User: The target is the transcription regulator AsnC/Lrp ligand binding domain-containing protein.

Target sequence: MTTGSKIPVRIELEAISSHTVERFENSLRKHPEIEECYAVSGKTDYLLYVSVKDIRGYEEIHREVLSRLPGVRKIRADIPLRRVVPF

Starting minibinder: PRNISRAEARALARRIVEEHGPDIDFSELYDIGRENLEEQGYDAESDLPRFMANALDIKDELQ

In silico complex, binder last:
Amino acid sequence: MTTGSKIPVRIELEAISSHTVERFENSLRKHPEIEECYAVSGKTDYLLYVSVKDIRGYEEIHREVLSRLPGVRKIRADIPLRRVVPF
Amino acid sequence: PRNISRAEARALARRIVEEHGPDIDFSELYDIGRENLEEQGYDAESDLPRFMANALDIKDELQ
Repeated sequence: MTTGSKIPVRIELEAISSHTVERFENSLRKHPEIEECYAVSGKTDYLLYVSVKDIRGYEEIHREVLSRLPGVRKIRADIPLRRVVPF
Repeated sequence: PRNISRAEARALARRIVEEHGPDIDFSELYDIGRENLEEQGYDAESDLPRFMANALDIKDELQ
């Protein structure tokens, strides 16, 4: 069991067509760093939880994982500024 | 708004960290980064993490 962190990443697709959705969802299997993915209501199409040790590692995750997902229009990762609840 | 490239994020991060010093705290760096990204027409919500990652690397380089 590692003590790694994960961050939420909000994804908007270019379109919500069955073709685009299939391409996107199928691509997730290629990236074990993506630990969870939920299709969600609202403006964001998907909510990912992505394994990253800290924000310093985000550049590599952006380049190697998130930018390789097909059909993505916008990527918004949440940066933890401060831990409020003890770990 | 447009999205920042890796090269642009590193350049902006270097300027800000050099201007404010490597002692700048995380929250202040975040606020300044957000403001600068917005001023330059970037989508700050999308681009802040890339900016922050590069800025923290620059802080390490300067110490």

Model: All structures and binding effects here come from computation, not measurement.

User: The first candidate carries S46Q/R50K, both in the binder's third helix. How does it fare?

Model: It is predicted to bind about as tightly as the start. Binder S46 hydrogen-bonds to the backbone of target I75, while R50 lies against target H62 and forms a salt bridge with E59. Q46 and K50 only graze the target. Binder L56 gains contact with target I55, which may offset those losses. The start remains the working design.

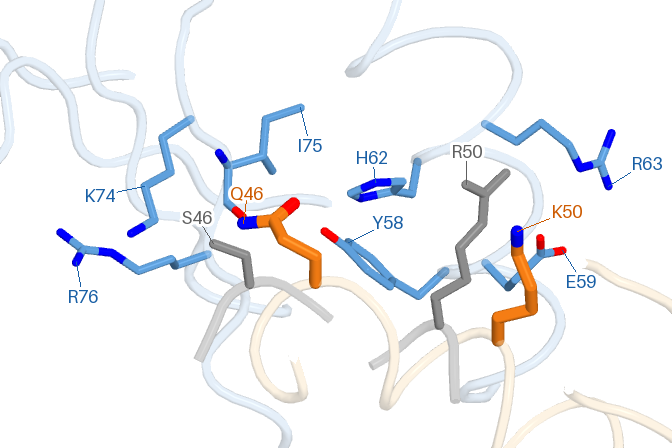
S46Q/R50K near target E59, H62 and I75, with old side chains gray, new ones orange and target residues blue. The close-ups each come from a single predicted structure, whose polar contacts are dashed; the text counts only contacts that most of the models share.

User: What about F26Y/S46H?

Model: This pair is predicted to diminish binding. F26, in the binder's second helix, normally rests against target I79 and L81, a nonpolar patch that may not suit tyrosine's hydroxyl. But the candidate has no reliable modelled pose, and either swap could be responsible.

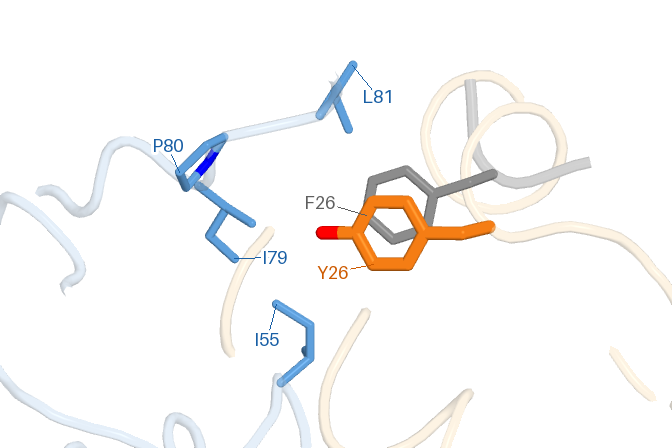
F26Y beside target I55, I79 and L81.

User: And S46P alone?

Model: Weaker binding is predicted, with no trustworthy placement on the target. Proline lacks the hydroxyl that serine can offer the backbone of target I75, and it constrains the binder's own backbone. Either could matter.

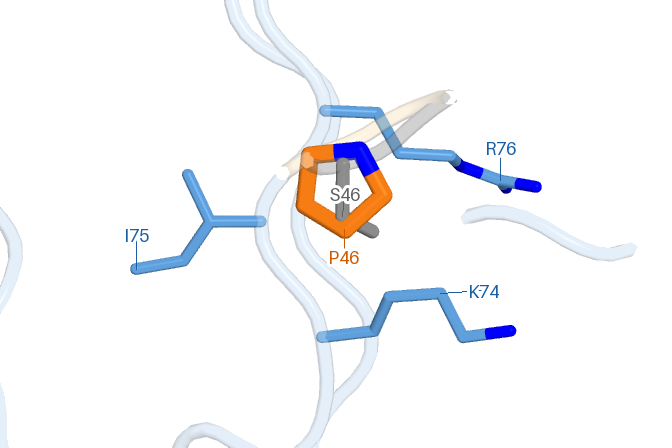
S46P laid onto the working design's pose, near target K74, I75 and R76.

User: What does R50S/D57W do in the third helix?

Model: Predicted binding is about the same, so the working design stays. The binder sits differently, however. Position 50 leaves target E59 and H62 to skim L81, while position 57 goes from brushing target R56 to brushing R76. That shift makes it hard to judge either swap in the original pose.

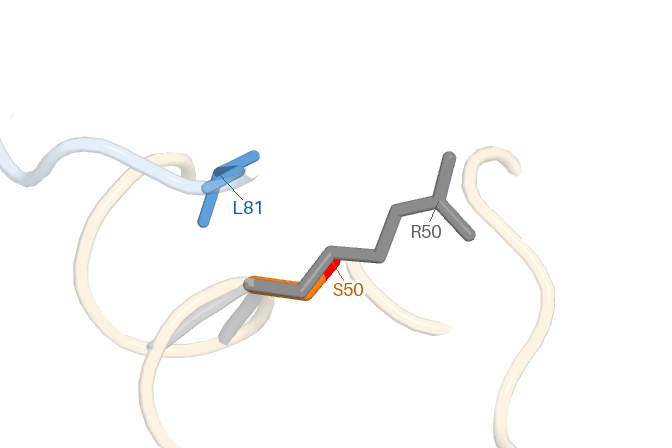
R50S near target L81, with the old binder laid onto the new pose.

User: How about R6A/E45I?

Model: This candidate is predicted to bind more weakly. Binder R6, in the first helix, forms a salt bridge with target E59, and E45, in the third, forms one with target R76. Removing both charges may be the cause, but the new pose is too uncertain to tell.

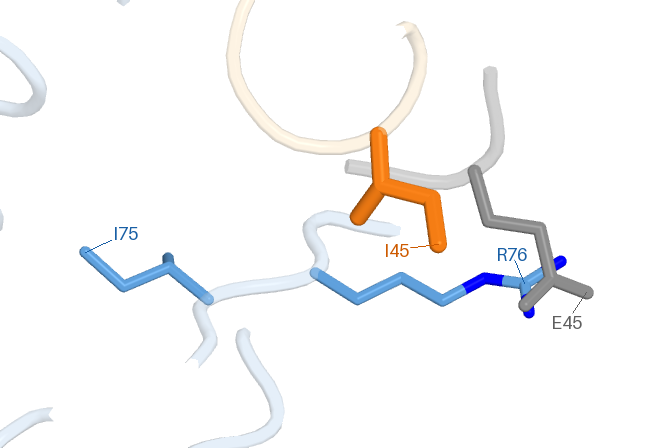
E45I beside target I75 and R76.

User: What happens with F26L/S46W?

Model: These swaps are predicted to boost binding, and both enter the working design. Where serine bonds to the backbone of target I75, W46 spreads across target H62, S67, V72, K74 and I75, and hydrogen-bonds to H62. Binder L26 keeps target L81 but gives up I79, and binder L56 gains target I55. The broad indole ring plausibly covers surface that serine cannot reach, though its effect is not separated from that of F26L.

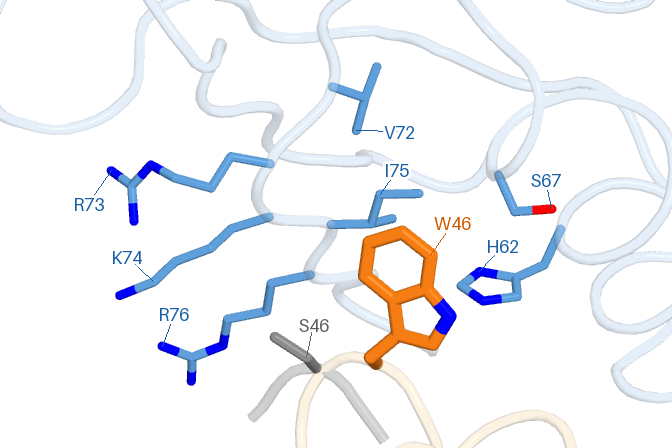
S46W among target H62, S67, V72, K74 and I75.

User: From there, what does L26F/W46A give?

Model: The prediction is weaker binding. Restored F26 touches target M1, I79 and L81, but A46 makes no lasting contact. The wider reach at position 26 apparently cannot make up for losing tryptophan.

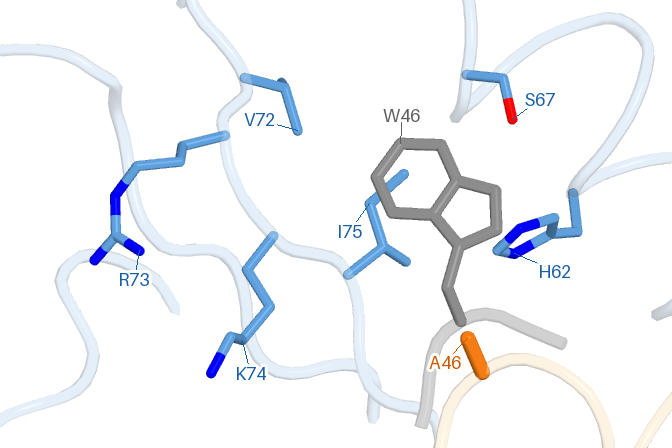
W46A near target H62, V72 and I75.

User: And S27A, in the second helix?

Model: It leaves predicted binding essentially unchanged and is not kept. Serine only grazes target L81 and R82, whereas alanine settles against L81. A methyl group suits that nonpolar neighbour, but the contact brings no evident gain here.

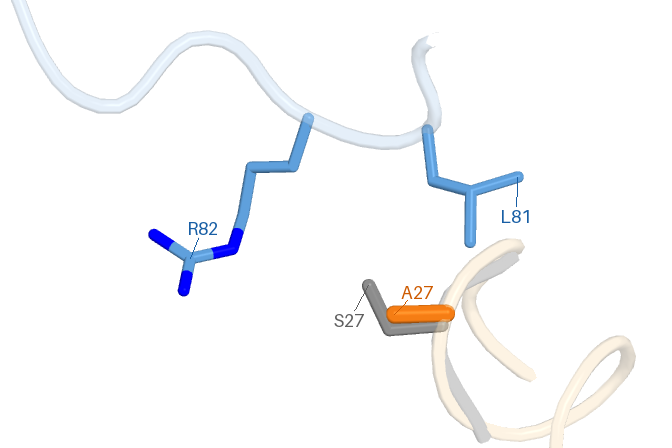
S27A beside target L81 and R82.

User: What about R6G/P49K?

Model: Binding is predicted to be far weaker, and no dependable pose emerges. In the working design, R6 touches target R63, and P49, in the third helix, nestles against target Y58 and E59. A long, charged lysine may fit poorly there, and glycine may loosen the first helix, but their effects cannot be separated.

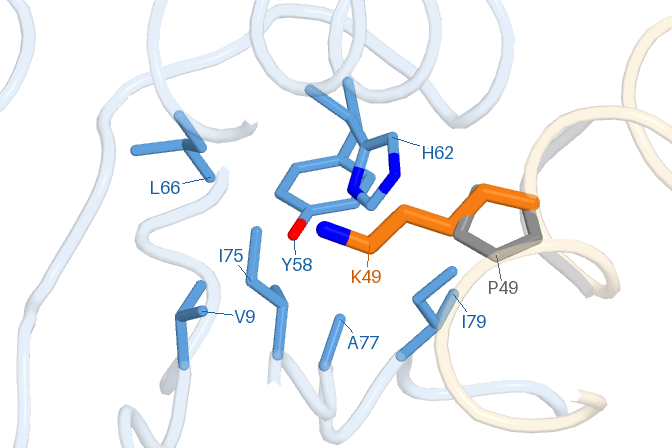
P49K laid onto the working design's pose, near target Y58, H62 and I79.

User: How does R50M fare?

Model: It is predicted to diminish binding sharply, leaving the pose uncertain. Binder R50 pairs with target E59, despite the like charge of target R63 nearby, and methionine cannot form that salt bridge. The charge probably matters in this arrangement: of the earlier candidates that tolerate a swap here, one keeps it with lysine and the other sits differently.

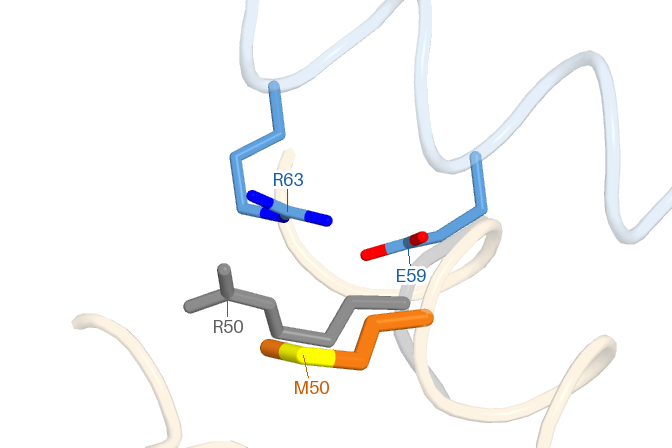
R50M near target E59 and R63.

User: What comes of E45Q/M52F?

Model: The pair is predicted to bind much more weakly, with no reliable pose. Glutamine removes the charge that pairs with target R76, while phenylalanine puts a rigid ring where third-helix M52 meets target I55. Lost charge, crowding or both could be responsible.

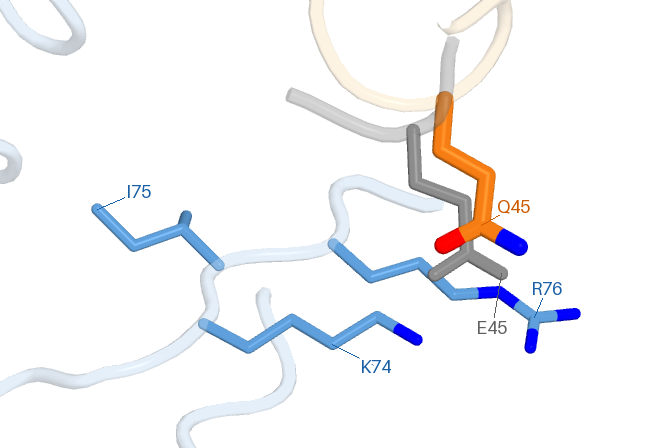
E45Q near target K74, I75 and R76.

User: What does W46A/D60E do?

Model: A steep drop in binding is predicted, and the binder's placement is unclear. Alanine strips away the ring that covers target H62 and its neighbours. Binder D60, late in the third helix, forms a salt bridge with target R56, and glutamate keeps that charge on a longer side chain. Losing tryptophan seems the likelier cause, though D60E may contribute.

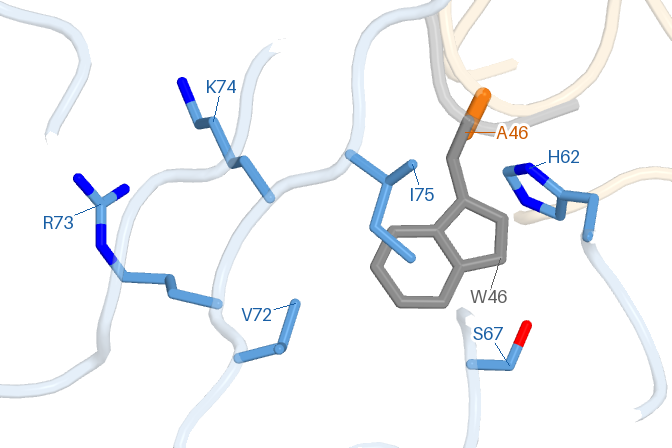
W46A beside target H62, S67, V72 and I75.

User: And E45D?

Model: This candidate is predicted to bind far more tightly and becomes the working design. Aspartate keeps the negative charge on a side chain one carbon shorter. It still lies against target R76, but the salt bridge is gone, so the contacts do not explain the gain.

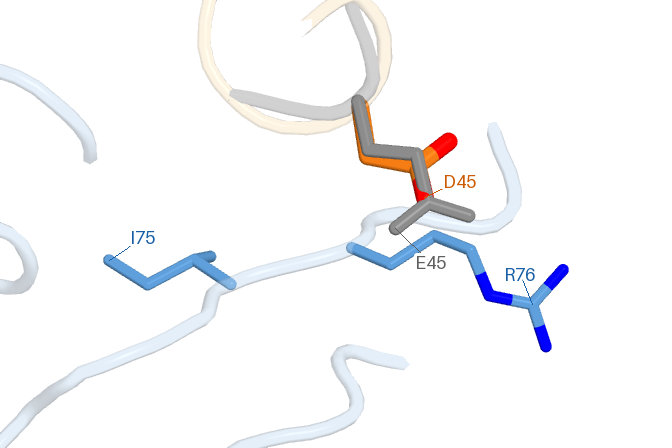
E45D beside target I75 and R76.

User: How about S27A/M52L?

Model: Together they are predicted to boost binding, and both are carried forward. Binder A27 again settles against target L81, which serine only grazes. Where M52 rests on target I55, L52 just brushes I55 and I79. S27A alone makes no clear difference in an earlier design, so the gain may come from leucine or from the combination; the contacts do not settle it.

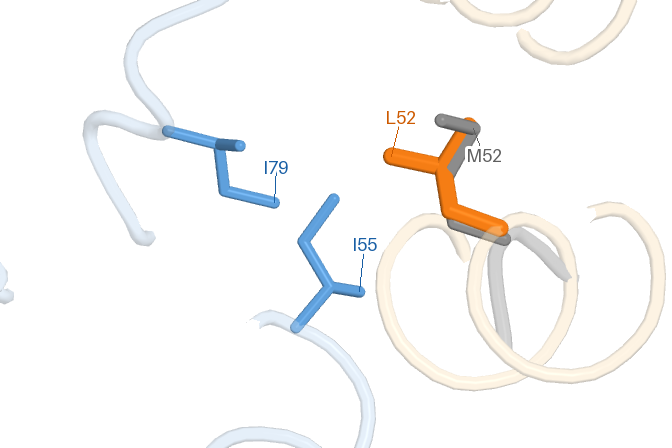
M52L near target I55 and I79.

User: What happens with D45F?

Model: It is predicted to bind far more weakly. Phenylalanine still touches target R76, but binder W46 loses a hydrogen bond to target H62, and binder A53 loses contact with target R56. A bulky, uncharged ring here may disturb how the third helix sits.

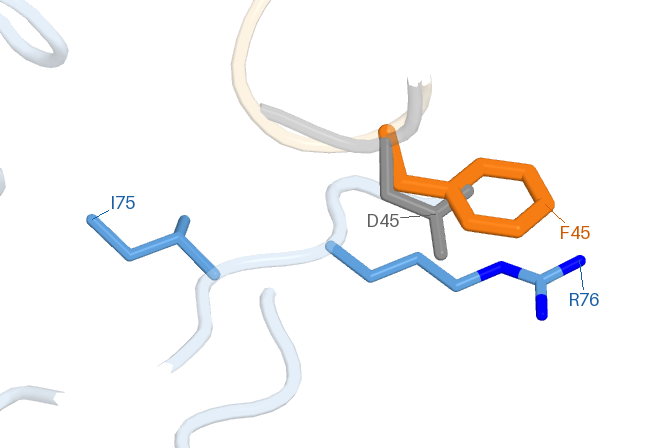
D45F beside target I75 and R76.

User: And D45E/W46A?

Model: These swaps are predicted to diminish binding greatly. E45 forms salt bridges with target K74 and R76, and binder R50 sits more closely against target E59. However, A46 only skims target H62, and binder A27 loses target L81. The added charge pairs apparently cannot replace the combination of aspartate and tryptophan.

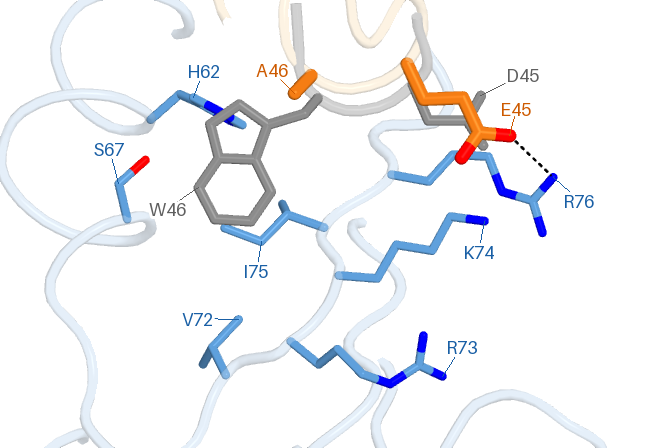
D45E/W46A near target H62, K74, I75 and R76.

User: Which design comes out best overall?

Model: The one carrying F26L/S27A/E45D/S46W/M52L, which is predicted to bind far more tightly than the start and has a confidently modelled interface.

Final sequence: PRNISRAEARALARRIVEEHGPDIDLAELYDIGRENLEEQGYDADWDLPRFLANALDIKDELQ

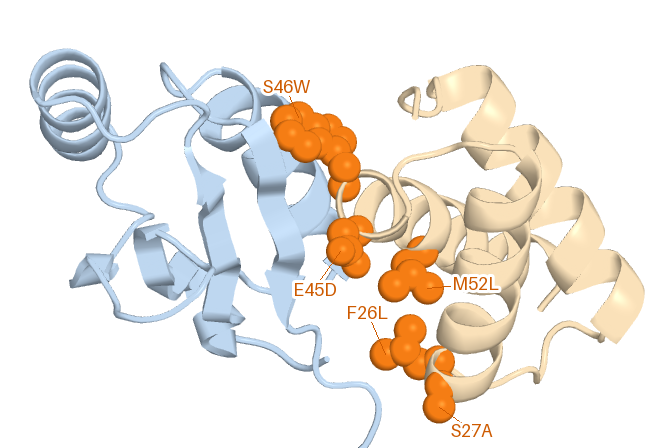
The whole final complex, with the target pale blue, the binder pale orange and the side chains that differ from the start as orange spheres.

User: What does this target want from a binder?

Model: The predictions favor an interface carried mainly by the binder's third helix. Tryptophan at 46 covers the patch around target H62, V72 and I75, and a short, acidic aspartate at 45 lies against target R76. Binder R50 supplies a positive charge for target E59, while binder D57 and D60 pair with target R56. Compact P49 and A53 sit against the target helix bearing Y58 and E59, and binder L56 meets target I55. From the second helix, binder L26, A27 and Y30 offer nonpolar surface to target L81. Leucine at 52 is favored alongside A27.

The predictions argue against proline at 46, phenylalanine at 45 and methionine at 50. Alanine at 46, lysine at 49 and phenylalanine at 52 also look unfavorable, though each appears only with another swap. More salt bridges do not by themselves mean tighter predicted binding, as glutamate and aspartate at 45 show.